The target is a four-helix bundle copper-binding protein from Fulvivirga, and the sequence used here may be just one domain of it. The binding site is mostly helical, mixing acidic side chains with nonpolar patches, and takes in a short loop.

Target sequence: MEKSILLDSIYECVEACENLTTTCAQSSNKTFGKSCLNQALACTDAGMILIIKLNEEPNSLHKNLFIQFIKCCQACINACVGYRIYQTLSVIMKCRKAIEYCSHYIVGQHHTNTYQFTPPSHSLKKYTQLMKSITPQS

Starting binder, a 67-residue minibinder: MSRAERLARKLQEAWKAHAPPDFPNLSHEERDRIRGEFVSKPELRELSREWRRAARELIRERYGDDD

Predicted starting complex, target first:
Amino acid sequence: MEKSILLDSIYECVEACENLTTTCAQSSNKTFGKSCLNQALACTDAGMILIIKLNEEPNSLHKNLFIQFIKCCQACINACVGYRIYQTLSVIMKCRKAIEYCSHYIVGQHHTNTYQFTPPSHSLKKYTQLMKSITPQS
Amino acid sequence: MSRAERLARKLQEAWKAHAPPDFPNLSHEERDRIRGEFVSKPELRELSREWRRAARELIRERYGDDD
């Protein structure tokens, strides 16, 4: 996967989370829960840290930062799922895309020189197992 | 106008001044470069942090601490 496409997915996820937060801050409408907004801000923080480190140290993998960002994206999806409006649907879509691309990138970097497990349908199995290992047990 | 709204507008205006008019039509590589240049500026890093802080304060005021 090209690094520019990965970075674009992270930026788009951060932008969606910022737009949700800004829209809710400007509105007197309390249709969103506090958890939804706080998780969107946490996702923004984790995404910006990851983007900055990828720019400063482009040759390092930054696996722990990717895992933290993926966890924030999943928590954000979980918090937003109950609110079926355009802004939360955009956040959910962008977070899902970012999780998929980040997970594929981490797996690809780990296994690039050893073997080629991954036609696209096969790599879904790897993403599912990665997502289980990141998801909180409690 | 809240502090969060004022800071969001400052960031939006800074982005408009930085990004070329045809930004959406650029390649992924060019968009990534332009975004990377924008977020690497120390003053914009600080402004973004202040915006996030202001947003958290507004959420706390509007929804309370432990809702």

Every structure and binding effect described here is computed, and none is measured. Each candidate makes one mutation in the binder and is compared with the incumbent, the best design so far.

Problem: In the binder's third helix, what does R56L do?

Solution: Predicted affinity decreases. Arginine rests against the target's L41 and forms a salt bridge with its D45. Leucine keeps the nonpolar contact but has no charge to offer D45, which probably explains the loss.

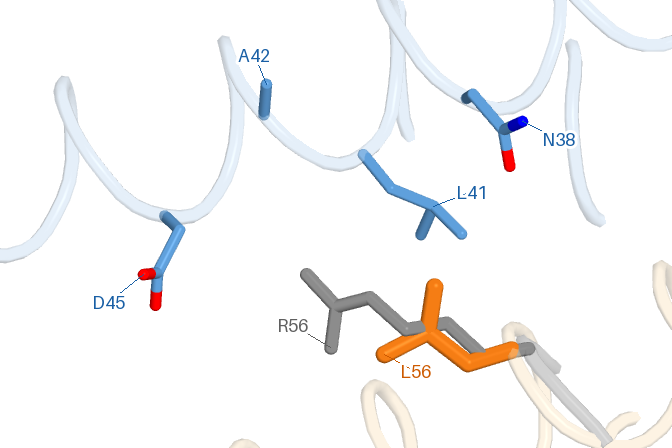
R56L near the target's L41 and D45, with the old side chain in gray, the new one in orange and target residues in blue. Only one of the repeated predictions is pictured each time, with dashes for its possible hydrogen bonds; the description keeps to bonds found in a majority of the models.

Problem: How does R35Y, in the binder's second helix, fare?

Solution: It comes out far behind in the prediction. R35 forms salt bridges with the target's D8 and E15 while lying against its Y11. With tyrosine, the binder cannot be placed reliably, so the new contacts are unknown. Removing a positive charge from between acids is a likely cause.

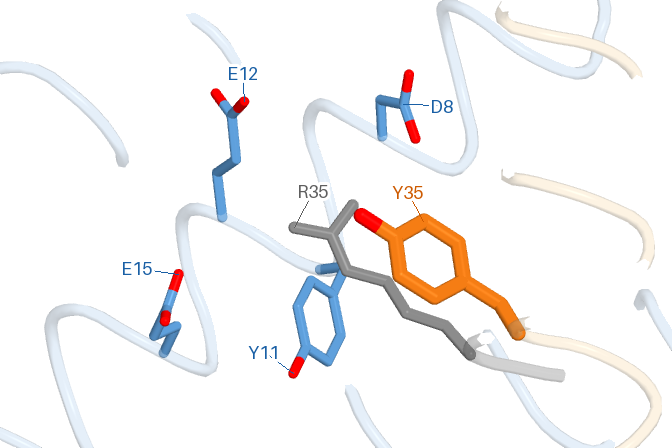
R35Y with the target's D8, Y11, E12 and E15.

Problem: What happens with a large aromatic in the third helix, R56W?

Solution: This candidate falls behind in the prediction. Tryptophan touches the target's L41 and also reaches N38, but the salt bridge to D45 is gone. As with leucine, packing does not seem to replace the charge pair.

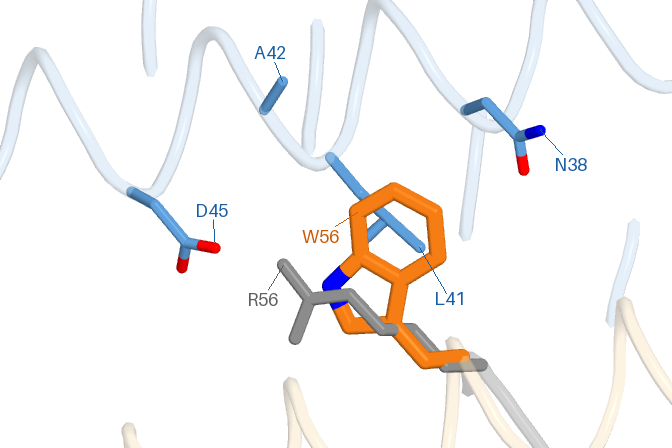
R56W with the target's N38, L41 and D45.

Problem: One turn earlier in that helix, what is the effect of R52T?

Solution: The mutation lowers predicted affinity. R52 lies against the target's T44 and pairs with the same D45 as R56. Threonine is short and neutral, and only grazes D45, so both reach and charge appear to count.

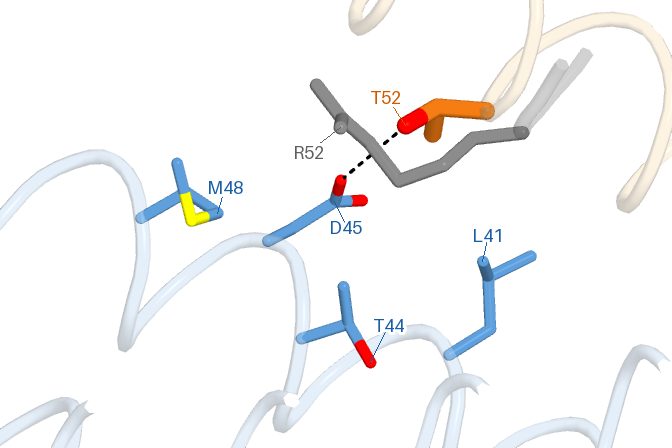
R52T with the target's L41, T44 and D45.

Problem: How does the aliphatic substitution R35L perform?

Solution: Predicted affinity decreases sharply. The modelled binder has no dependable position on the target. Leucine could in principle cover the target's Y11, but it cannot reproduce arginine's salt bridges to D8 and E15.

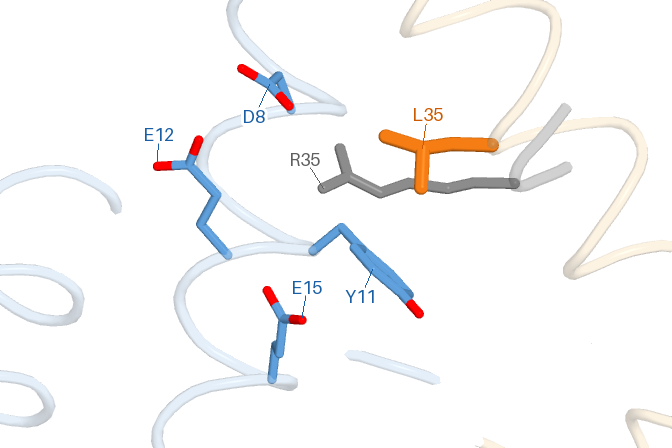
R35L with the target's D8, Y11 and E15.

Problem: What follows from the charge reversal R45E in the binder's third helix?

Solution: The candidate comes out behind in the prediction. Glutamate still leans on the target's I52, as arginine does, but the salt bridge to the target's E56 disappears. Putting an acid near another acid plausibly adds to the cost.

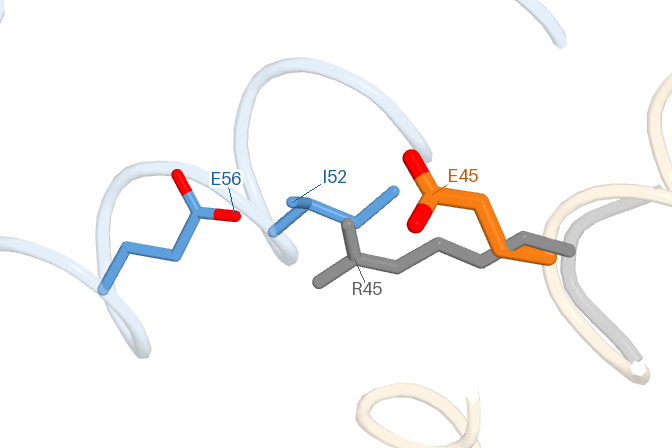
R45E with the target's I52 and E56.

Problem: What does V39E do in the binder's second helix?

Solution: Predicted affinity goes down. Valine sits against the target's M48. Glutamate keeps that contact and adds the target's Y11, while the binder's G36 loses its backbone hydrogen bond to Y11. A carboxylate is probably a poor match for this largely nonpolar patch.

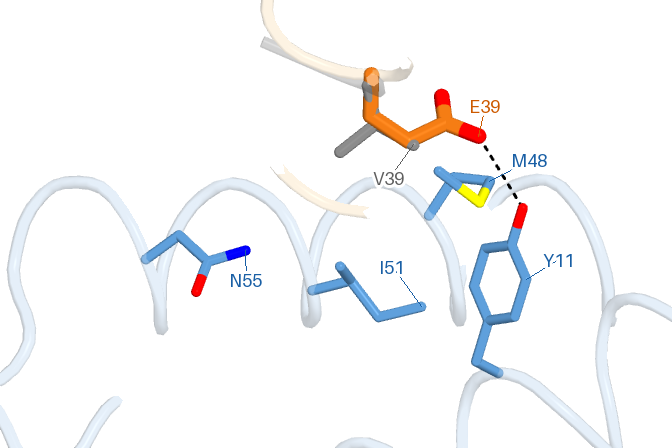
V39E with the target's Y11, M48 and I51.

Problem: How does swapping one aromatic for another, W51F, work out in the third helix?

Solution: It comes out far ahead in the prediction and becomes the incumbent. Tryptophan contacts the target's E18, T21 and L41, whereas phenylalanine settles against T21, T22 and A25.

The binder's first helix also engages more closely: its A8 meets the target's T22, and its Q12 hydrogen-bonds to the target's Q26. The smaller ring may let the helices seat better. That seems to outweigh the binder's R62 losing a hydrogen bond to the target's A25 backbone, and the binder's D32 ending up near the target's like-charged D8.

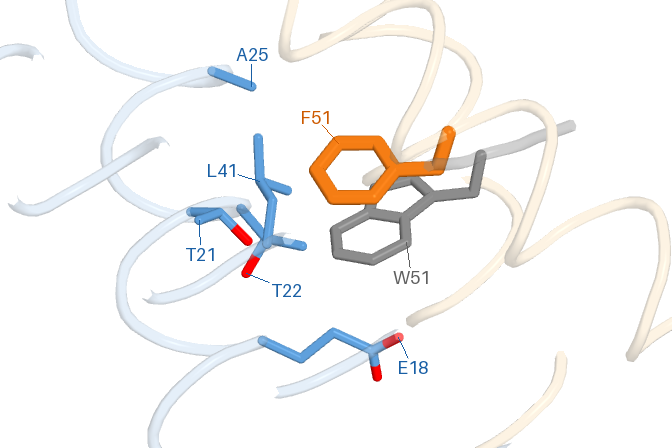
W51F with the target's E18, T21, T22, A25 and L41.

Problem: With F51 in place, what does E5M do in the binder's first helix?

Solution: Predicted affinity decreases. Both side chains touch the target's Q26, so the local contacts do not explain the result. Farther away, the binder's E29 and G36 lose their contacts with the target's S4 and Y11, respectively.

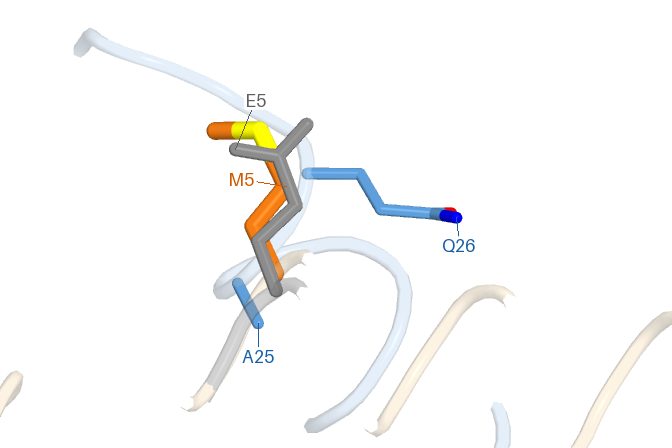
E5M with the target's A25 and Q26.

Problem: What about a small nonpolar residue in the third helix, R52V?

Solution: The prediction puts it far behind. In the incumbent, R52 runs along the target's L41, T44 and D45, forming a salt bridge with the last. Valine merely touches D45, and the first-helix contacts gained with F51 vanish. Together with threonine, this suggests that the position needs a long, positive side chain.

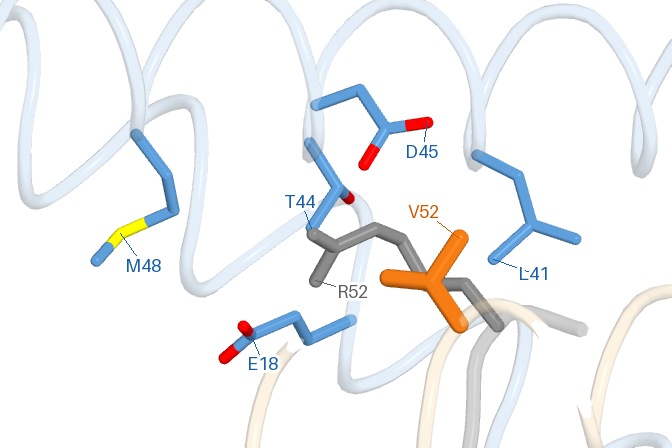
R52V with the target's L41, T44 and D45.

Problem: In the binder's second helix, how does D32Y fare?

Solution: Predicted affinity drops steeply. Aspartate nestles among the target's S4, L7, D8 and Y11 and hydrogen-bonds to the D8 backbone, despite their matching charges. Tyrosine removes that repulsion and finds a hydrogen bond to the target's N55, but gives up D8 and Y11. The ring may be too large for this spot.

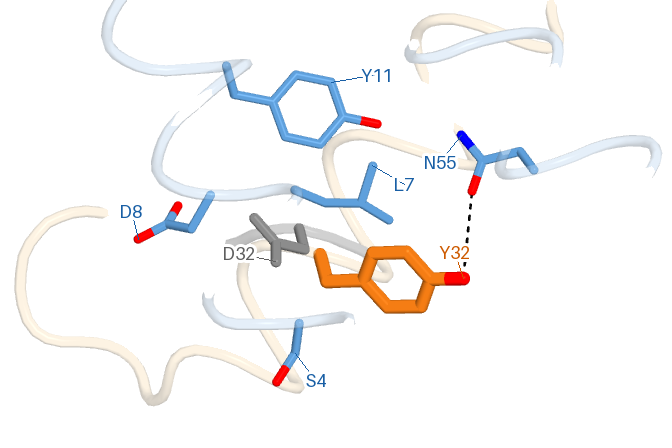
D32Y with the target's S4, L7, D8, Y11 and N55.

Problem: What comes of lengthening a third-helix side chain with A55M?

Solution: Predicted affinity increases, and this candidate takes over as the incumbent. Alanine reaches only the target's L41. Methionine keeps that contact and extends to T21, C24 and A25, so its flexible, nonpolar chain appears to fill space between two target helices.

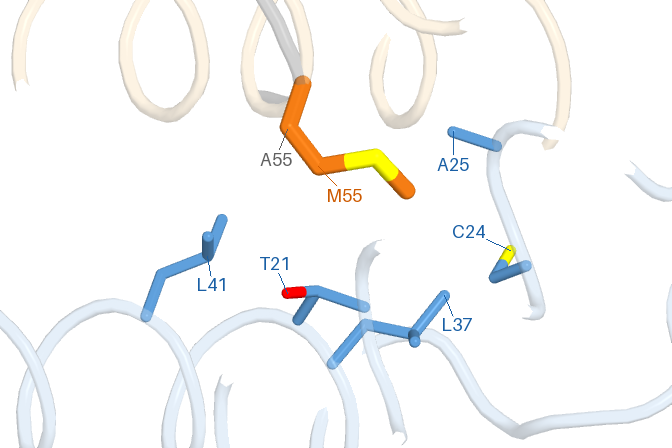
A55M with the target's T21, C24, A25 and L41.

Problem: In the design carrying F51 and M55, what does R35E do?

Solution: It lands far behind in the prediction. The model gives no trustworthy binding arrangement for this variant. Glutamate removes the salt bridges to the target's D8 and E15 and would be expected to repel both.

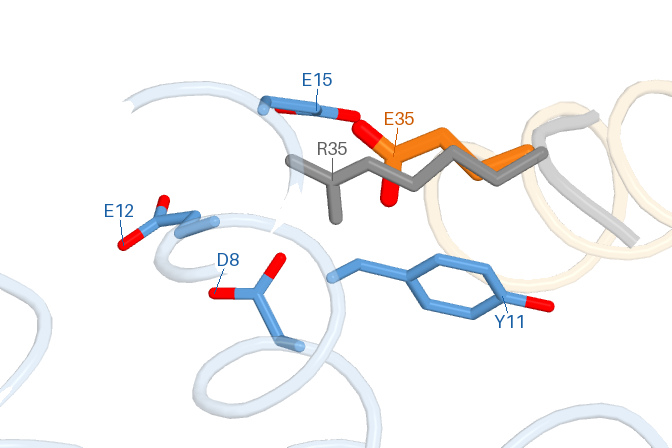
R35E, laid onto the earlier design's pose, with the target's D8, Y11 and E15.

Problem: What is the effect of turning an acid into its amide, D32N?

Solution: The candidate comes out ahead in the prediction and is the new incumbent. Asparagine stays against the target's L7, D8 and Y11, and its hydrogen bond goes to the backbone of S4 instead of D8. Tyrosine also removes the charge beside D8, but asparagine does so at nearly aspartate's size, which likely explains their opposite outcomes.

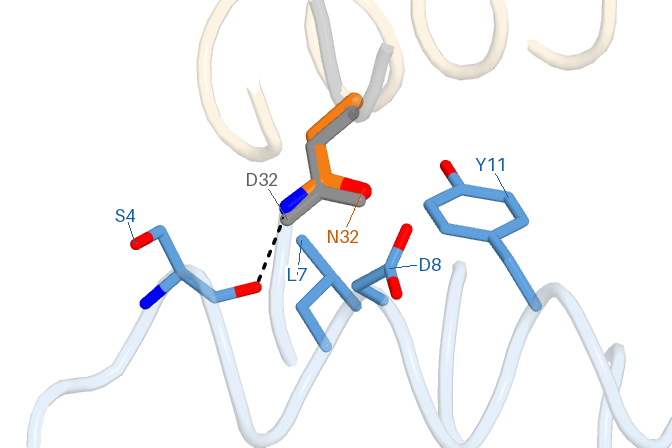
D32N with the target's S4, L7, D8 and Y11.

Problem: With N32 added, how does V39P do in the second helix?

Solution: Predicted affinity decreases markedly. Proline touches the target's M48 just as valine does. Elsewhere, the binder's M55 and Y63 lose the target's T21 and L37, respectively, although F51 picks up A25. Proline lacks the backbone NH that helices use for hydrogen bonding, so it may distort the binder and shift those distant contacts.

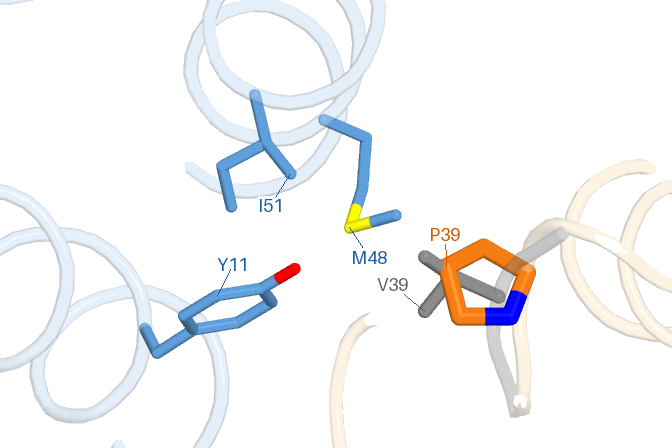
V39P with the target's Y11, M48 and I51.

Problem: What happens with R35F in that same helix?

Solution: This variant comes out far behind in the prediction. Phenylalanine preserves the contact with the target's Y11 but loses the salt bridges to D8 and E15, and the binder's M55 slips off the target's T21. Packing on Y11 alone is apparently not enough.

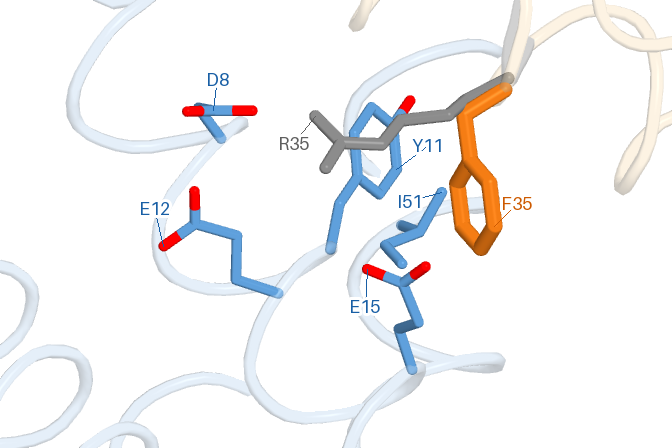
R35F with the target's D8, Y11 and E15.

The best design overall carries W51F, A55M and D32N. It comes out far ahead of the start in the prediction, and its interface is modelled with confidence.

Final sequence: MSRAERLARKLQEAWKAHAPPDFPNLSHEERNRIRGEFVSKPELRELSREFRRAMRELIRERYGDDD

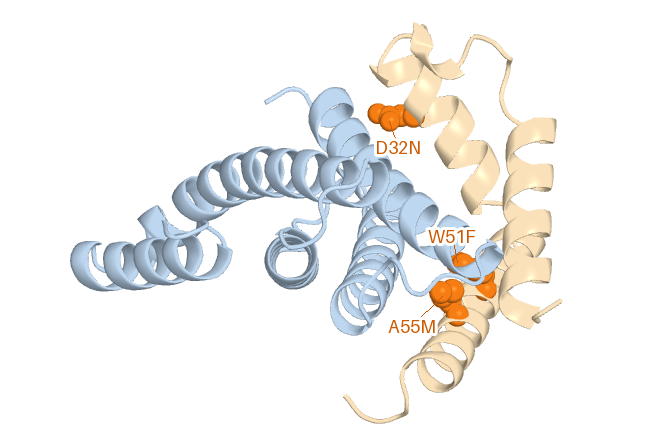
The final complex, with the target in pale blue, the binder in pale orange and the side chains that differ from the start as orange spheres.

The predictions favor a binder that meets this target's acids with long, positive side chains. The clearest case is the binder's R35, facing the target's D8 and E15, where tyrosine, leucine, glutamate and phenylalanine all bring large predicted losses. The binder's R52 and R56 should stay paired with the target's D45, and its R45 with the target's E56.

Elsewhere, the predictions reward a close fit: phenylalanine at binder position 51 against the target's T21 and T22, methionine at 55 spanning the target's C24, A25 and L41, and small, neutral asparagine at 32 beside the target's D8. Valine remains the preferred residue at binder position 39, against the target's M48, and glutamate beats methionine at 5 for unclear reasons.

They disfavor trading salt bridges for nonpolar contact, placing acids opposite the target's acids, adding a bulky ring at binder position 32, and putting glutamate or proline at 39.